# Shaping an antibody Fv against a proteic killer suppression protein

This site on a Bacillota proteic killer suppression protein posed a problem of mixed chemistry. Acidic and basic side chains lay among tyrosines and aliphatic residues, so a binder had to cover nonpolar surface while finding partners for the charges it buried. All structures and binding effects described here came from computation, not measurement.

Target: MIVVIKNKKLEKIINDRNKLIRKYGPENAKLIIRRLNELKAADSLGIIVEYRIGRCHSLSGDLNGKYALDLDHPDRLIIKPVFEANTDFSKLDLYEVKEVIIEEVKDYHD

Starting Fv: VH: EVQLVESGGGLVQPGGSLRLSCAASGYTFSRFAIHWVRQAPGKGLEWIGGIIPVGGTPIFSPKFKGRFTISADTSKNTAYLQMNSLRAEDTAVYYCARRYNEYPLDYWGQGTLVTVSS VL: DIQMTQSPSSLSASVGDRVTITCRASSSIYDSFLHWYQQKPGKAPKLLIYSASSLQSGVPSRFSGSRSGTDFTLTISSLQPEDFATYYCQQDYQPFTFGQGTKVEIK

Predicted starting complex, target first:
């Protein structure tokens, strides 16, 4: 599916292996690249979630409507599905989500 | 009403093959994964694998990879479990169940019995 | 692979009793990966609780789920005669695994 990176700063870091390793460390750099490749190879977000690729799961609270994929613990790759602004998330068919936004790398805990 | 109906169970000799069917109705078949779960007599539940009917590659428990295959036919609203090289320990009731994304196995068939015996 | 260990394997209780069943994961899992099922003799499993604590539609409110660390708990606040069954936890990271089951018998 289509994978878009939220902002130019993050995109430059992700697209430069040395910057990526320097910012996030070597294990996270390896895992970020793996997650991007897995997302690009999947036909939809539904496949990522159904097969638990990267232990993918939906988030709640102030991150409602976003998803997390595992990086090197405790870090997560936060992604957002591309949808129409008024779409009720509970009615979204994830097998029809063909584009995601890479939002951030975050130290996620409940 | 959502229904899943397994069929194709029966008696088979060791080393034999059998194909089970899971006929789905009452919902949009292409929007849900189908998973296969078995239960040996007097034992617990054991996951075999699953498939997303459209655009999905089957997933399997490592235990069954290579002997069992899973497929779906969206024109018939049916999923299949092909079992090869059957052994006595494969004797069980075989269930199909549906799953939507993160949701668990919310609807199950009634199961079909497979007996592997000489 | 993540193993799910249920305890107890069986129990006997009276109508009205509070029943607690524990399921322990061999490694940390997210709440969204843990589900509970009820199975009556000769029947298919039925979903009770999903994502550790969310009650499935049509399930009586006497059923509840919670977690502490890698220990997940199913509670029946006031056991009813129709609650005679075997209960399974399940985690849905690959490969999906079930607990061994807990048989609940009514005195």

H: and L: mark the binder's heavy and light chains, and unprefixed residues belong to the target. Numbering is sequential along each chain. Each variant was compared with the reference, meaning the best design up to that point.

## 1. H:G55->S and H:T57->G

With H:G55->S and H:T57->G in CDR-H2, the Fv was predicted to bind about as before, so the start remained the reference. Either residue at H:55 only grazed D43 and I47. H:57 hydrogen-bonded to Y51 through its backbone, which glycine could still do.

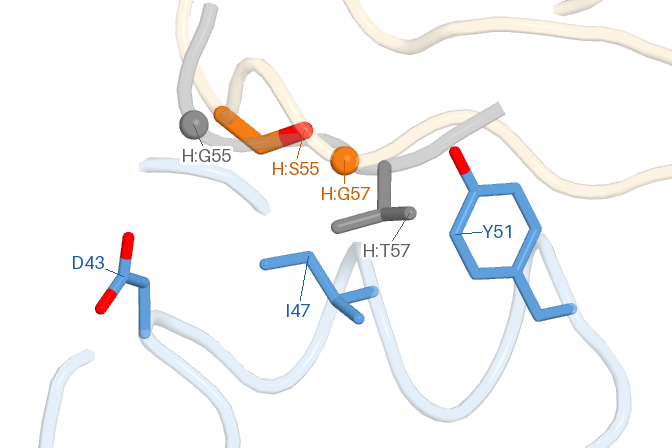
H:G55->S and H:T57->G, with old side chains gray, new ones orange, and target D43, I47 and Y51 blue. Only one of the repeated predictions is pictured each time, with dashes for its possible hydrogen bonds; the text follows the consensus of the predictions, so the two can differ.

## 2. H:N101->F and L:S54->K

The main point about H:N101->F and L:S54->K was that they strengthened the predicted interaction, giving a new reference. In CDR-H3, asparagine had packed against L94. Phenylalanine kept the backbone bond to E50 and covered G46, D93, L94 and Y95, plausibly burying more nonpolar surface. L:54 in CDR-L2 made no lasting contact in either form.

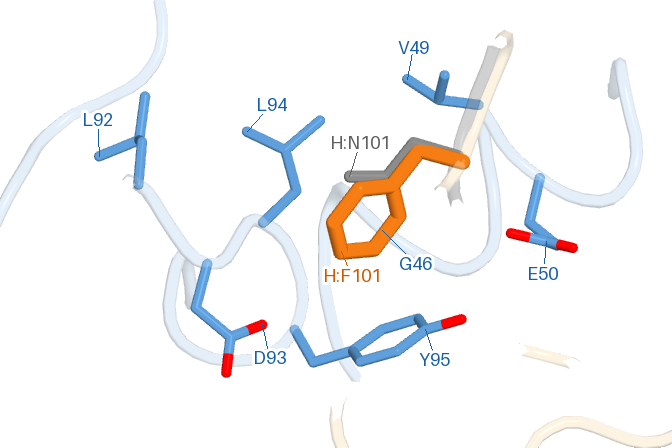
H:N101->F among G46, E50, D93, L94 and Y95.

## 3. H:R31->Y and H:I52->A

For H:R31->Y and H:I52->A, predicted affinity went sharply up, and both swaps were kept. In CDR-H1, tyrosine rested against K91 and D93, replacing arginine's hydrogen bond and salt bridge to them. In CDR-H2, alanine gave up I47 and E50 but gained a backbone bond to Y51, while H:P53 reached Y95. The smaller side chain may have let the loop settle closer.

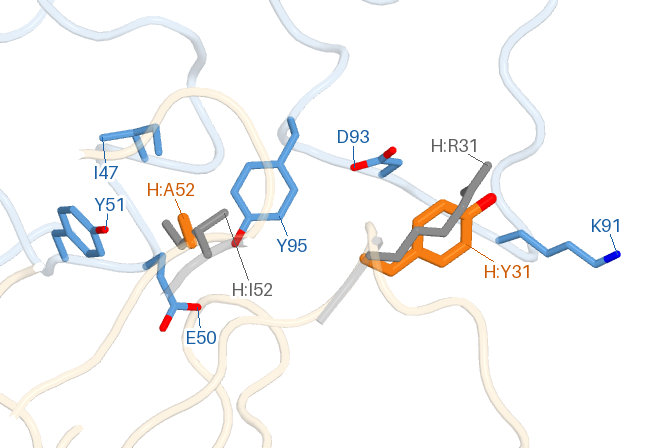
H:I52->A and H:R31->Y with Y51, K91, D93 and Y95.

## 4. H:T57->S and L:Y93->A

The H:T57->S and L:Y93->A variant was predicted to bind better and became the reference. Serine preserved the backbone bond to Y51. In CDR-L3, tyrosine had lain against R52 and R55, whereas alanine only brushed R52. These contacts did not explain the gain.

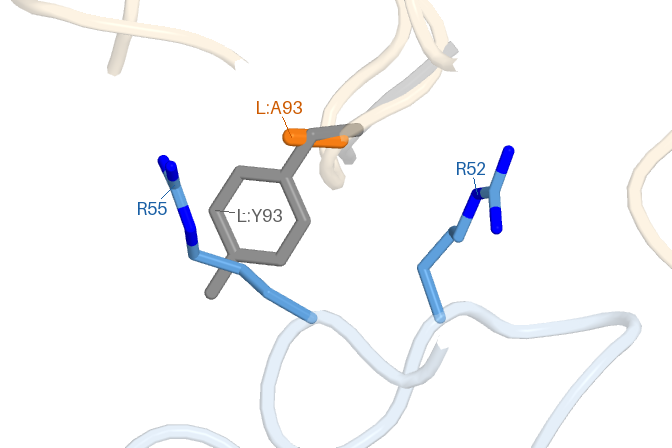
L:Y93->A beside R52 and R55.

## 5. H:Y31->Q and H:I51->S

Together, H:Y31->Q and H:I51->S left the modelled interaction about the same, and neither was kept. Glutamine packed against D93 as tyrosine had, suggesting that this contact needed no ring. H:51 in CDR-H2 stayed at the fringe of Y51.

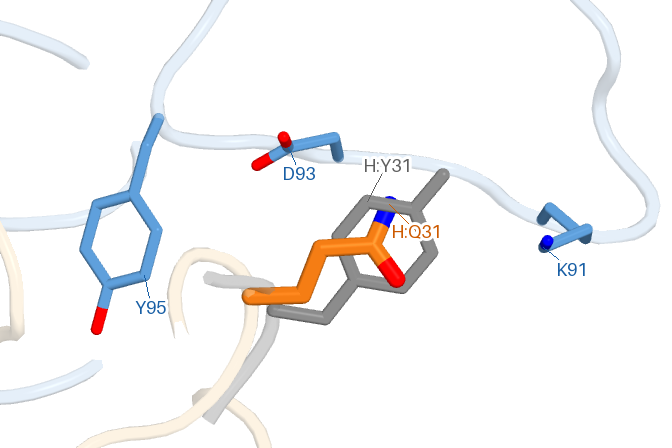
H:Y31->Q near K91, D93 and Y95.

## 6. H:Y31->R and H:F101->N

For the reversions H:Y31->R and H:F101->N, predicted affinity went down, and the reference stood. Arginine recovered its D93 salt bridge and its bond to the K91 backbone. Asparagine hydrogen-bonded to Y95 and the G46 backbone but lost the ring's packing against G46 and D93. The added polar bonds may not have repaid the cost of shedding water.

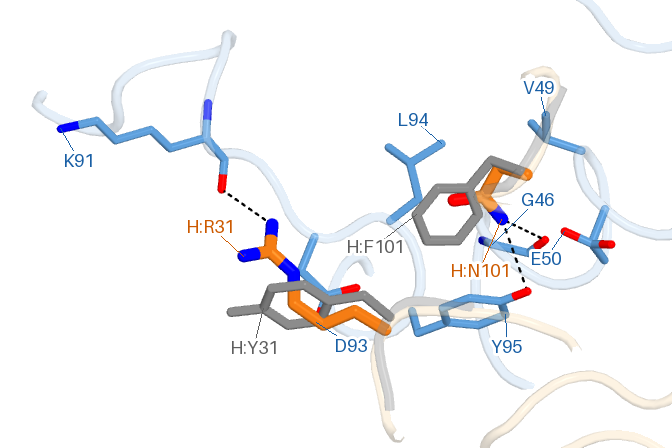
H:F101->N and H:Y31->R with G46, K91, D93, L94 and Y95.

## 7. H:A52->T and L:Y30->F

With H:A52->T and L:Y30->F, the Fv was predicted to bind far worse, so both were dropped. Threonine touched I47 and E50 as isoleucine once had, and H:P53 lost Y95. In CDR-L1, phenylalanine still lay against R55, H57 and R76 but lacked the hydroxyl for hydrogen bonds to D70 and R76. Either change could have been costly.

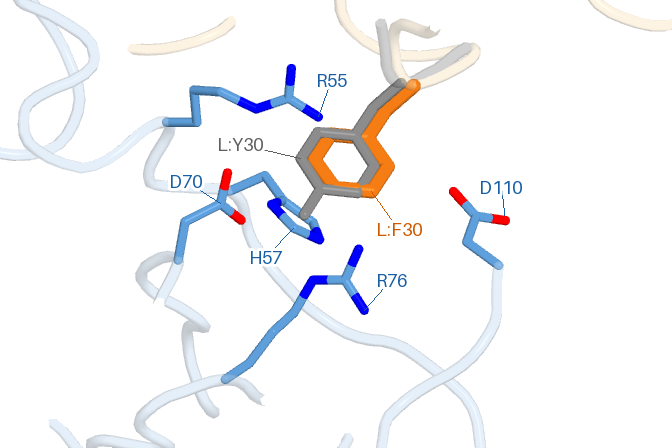
L:Y30->F among R55, H57, D70, R76 and D110.

## 8. H:E102->D and L:F33->L

The upshot of H:E102->D and L:F33->L was a much weaker predicted interaction, and the reference held. Aspartate, one carbon shorter, kept CDR-H3 against V49 but lost the R52 salt bridge and both hydrogen bonds to S58. Leucine in CDR-L1 still met R52 and R55, though without an aromatic face for their positive charges.

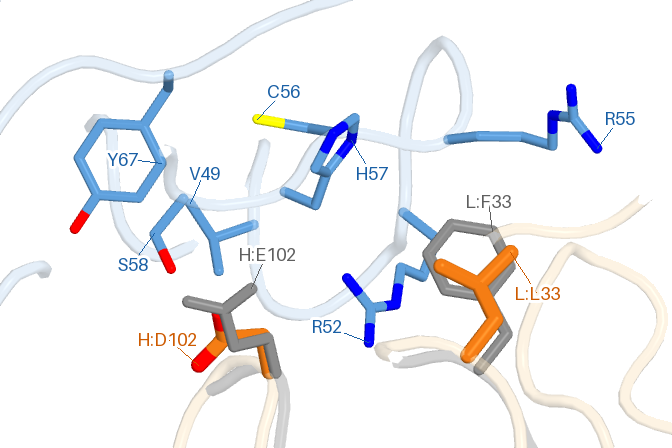
H:E102->D and L:F33->L with V49, R52, R55 and S58.

## 9. H:G50->F and L:D92->R

For H:G50->F and L:D92->R, predicted affinity fell steeply, and the pair was discarded. No reliable bound structure emerged, leaving the new contacts unknown. L:D92 in CDR-L3 had formed a salt bridge with R52, so arginine may have introduced repulsion. Phenylalanine may also have crowded CDR-H2 near Y51.

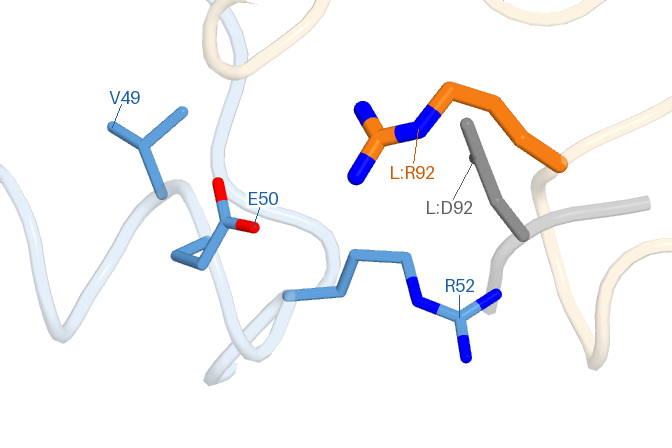
L:D92->R with V49, E50 and R52.

## 10. H:F32->K and H:P53->I

The H:F32->K and H:P53->I variant was predicted to bind worse and was set aside. H:32 in CDR-H1 hardly reached Y95 in either form. Proline had packed against Y95, but isoleucine found no stable contact. H:E102 also lost its V49 contact and backbone bond to R52, suggesting that the disturbance spread to CDR-H3.

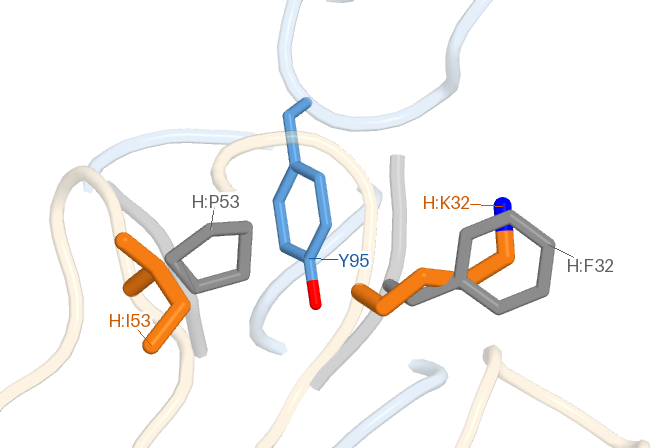
H:F32->K and H:P53->I near Y95.

## 11. H:I51->F and H:A52->H

In combination, H:I51->F and H:A52->H greatly weakened the modelled interaction and were not kept. Phenylalanine made no lasting target contact. Histidine met E50 and Y95 but lost alanine's packing and backbone bond with Y51. H:A33 and H:H35 also let go of E50, and H:P53 of Y95, as though added bulk had displaced the loops.

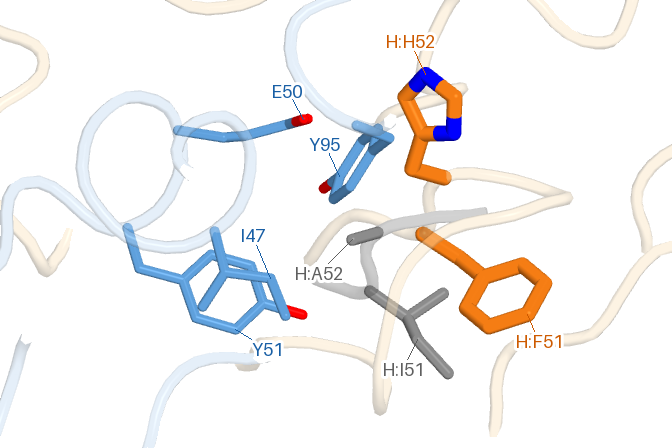
H:A52->H and H:I51->F with I47, E50, Y51 and Y95.

## 12. H:P53->W and H:F101->W

For H:P53->W and H:F101->W, computed affinity dropped sharply, leaving the reference in place. Tryptophan at H:101 reproduced phenylalanine's contacts, while at H:53 it only skimmed Y95. Losing proline's packing and rigidity was a plausible cause, though the swaps were not separated.

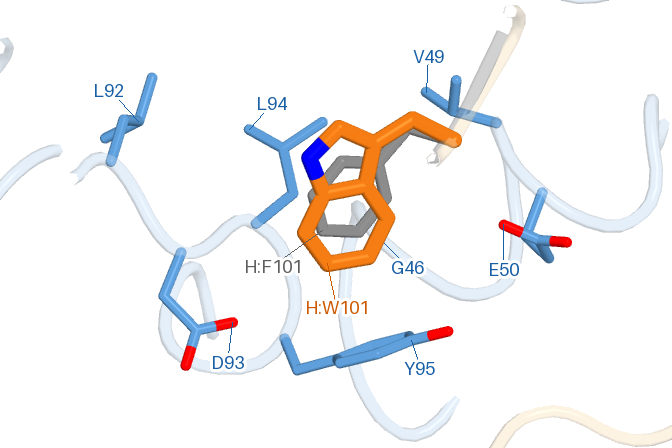
H:F101->W among G46, E50, D93, L94 and Y95.

## 13. H:Y31->V and H:G56->S

With H:Y31->V and H:G56->S, predicted binding was essentially unchanged, and the reference stayed. Valine maintained the packing against D93. Serine in CDR-H2 made fuller contact with I47 and Y51 than glycine had, without a net benefit for the pair.

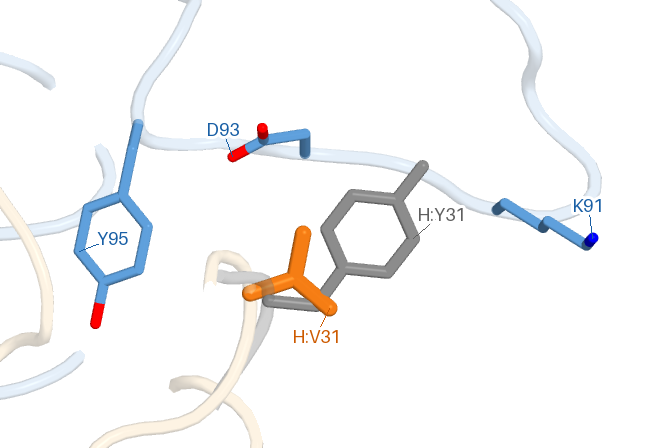
H:Y31->V near K91, D93 and Y95.

## 14. H:A52->G and H:G56->S

The effect of H:A52->G and H:G56->S was a far weaker predicted interaction, and both were dropped. Glycine lost alanine's packing against Y51 and Y95 and its backbone bond to Y51, while H:F101 lost its bond to E50. Serine only grazed I47 and Y51 this time. Its tolerance in variant 13 pointed to the missing alanine methyl as the likelier cause.

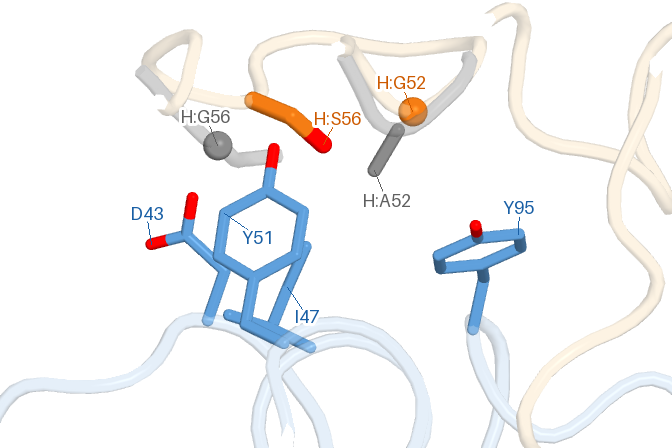
H:A52->G and H:G56->S with D43, I47, Y51 and Y95.

## 15. H:F101->Y and L:Q94->R

For H:F101->Y and L:Q94->R, predicted affinity stayed about flat, and neither was adopted. Tyrosine kept most of the ring contacts and added hydrogen bonds to D93 and the L94 backbone. Arginine in CDR-L3 preserved glutamine's bond to the Y51 backbone. R52 gained a backbone bond from L:D92 but lost one from L:S32, along with its H:E102 salt bridge, so gains and losses may have cancelled.

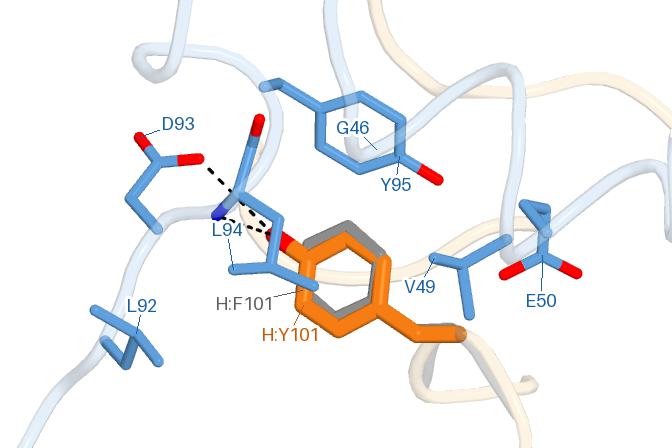
H:F101->Y among G46, V49, D93, L94 and Y95.

## 16. H:S30->Y and H:P58->V

The H:S30->Y and H:P58->V variant was predicted to bind far worse and was discarded. Both positions, in CDR-H1 and CDR-H2 respectively, had only marginal contacts before and after. Yet Y51 lost H:A52's packing and L:Q94's hydrogen bond, and Y95 lost H:P53, suggesting an indirect effect through loop shape.

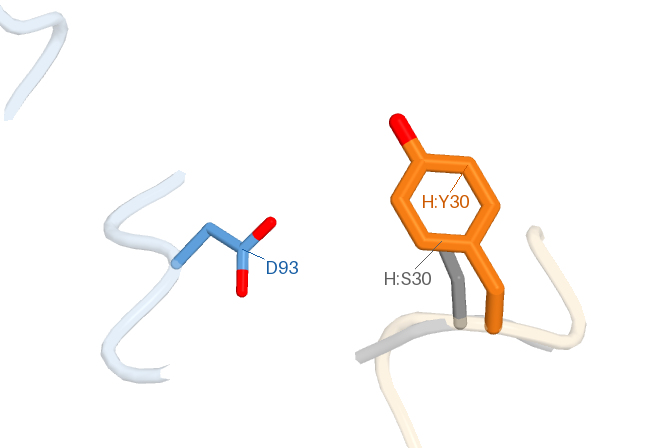
H:S30->Y near D93.

## The final design and what the target favored

Variant 4 was the best overall, with a confidently modelled interface and far better predicted binding than the start. It carried H:R31->Y, H:I52->A, H:T57->S, H:N101->F, L:S54->K and L:Y93->A.

Final Fv: VH: EVQLVESGGGLVQPGGSLRLSCAASGYTFSYFAIHWVRQAPGKGLEWIGGIAPVGGSPIFSPKFKGRFTISADTSKNTAYLQMNSLRAEDTAVYYCARRYFEYPLDYWGQGTLVTVSS VL: DIQMTQSPSSLSASVGDRVTITCRASSSIYDSFLHWYQQKPGKAPKLLIYSASKLQSGVPSRFSGSRSGTDFTLTISSLQPEDFATYYCQQDAQPFTFGQGTKVEIK

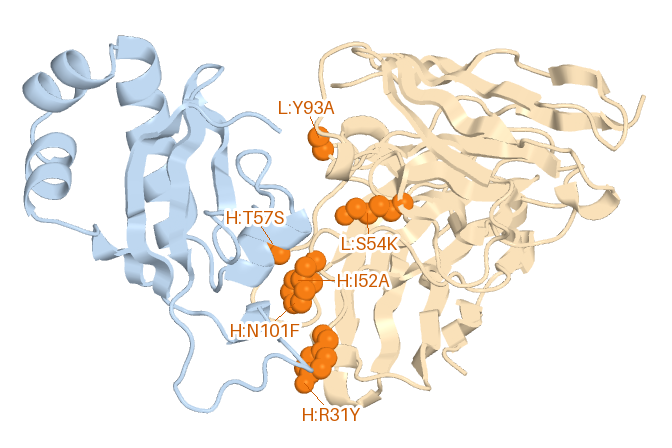
The final complex, with the target pale blue, the binder pale orange, and side chains changed from the start as orange spheres.

Because swaps came in pairs, preferences at single positions remained inferences. The predictions favored phenylalanine or tyrosine at H:101, over G46, L94 and Y95, and a compact H:A52 followed by H:P53 against Y51 and Y95. Beside D93, H:31 accepted several uncharged side chains.

Around this packing, the favored designs gave the target's polar groups partners: H:H35 and H:R99 for E50, acidic L:D92 for R52, and a glutamate at H:102 long enough to reach both R52 and S58. L:Y30 offered a hydroxyl to D70 and R76, and L:F33 a ring to R52 and R55.

The predictions disfavored variants that enlarged H:A52 or removed its methyl, replaced the CDR-H2 prolines, shortened H:E102, stripped the L:Y30 hydroxyl, or combined bulk at H:50 with a positive charge at L:92.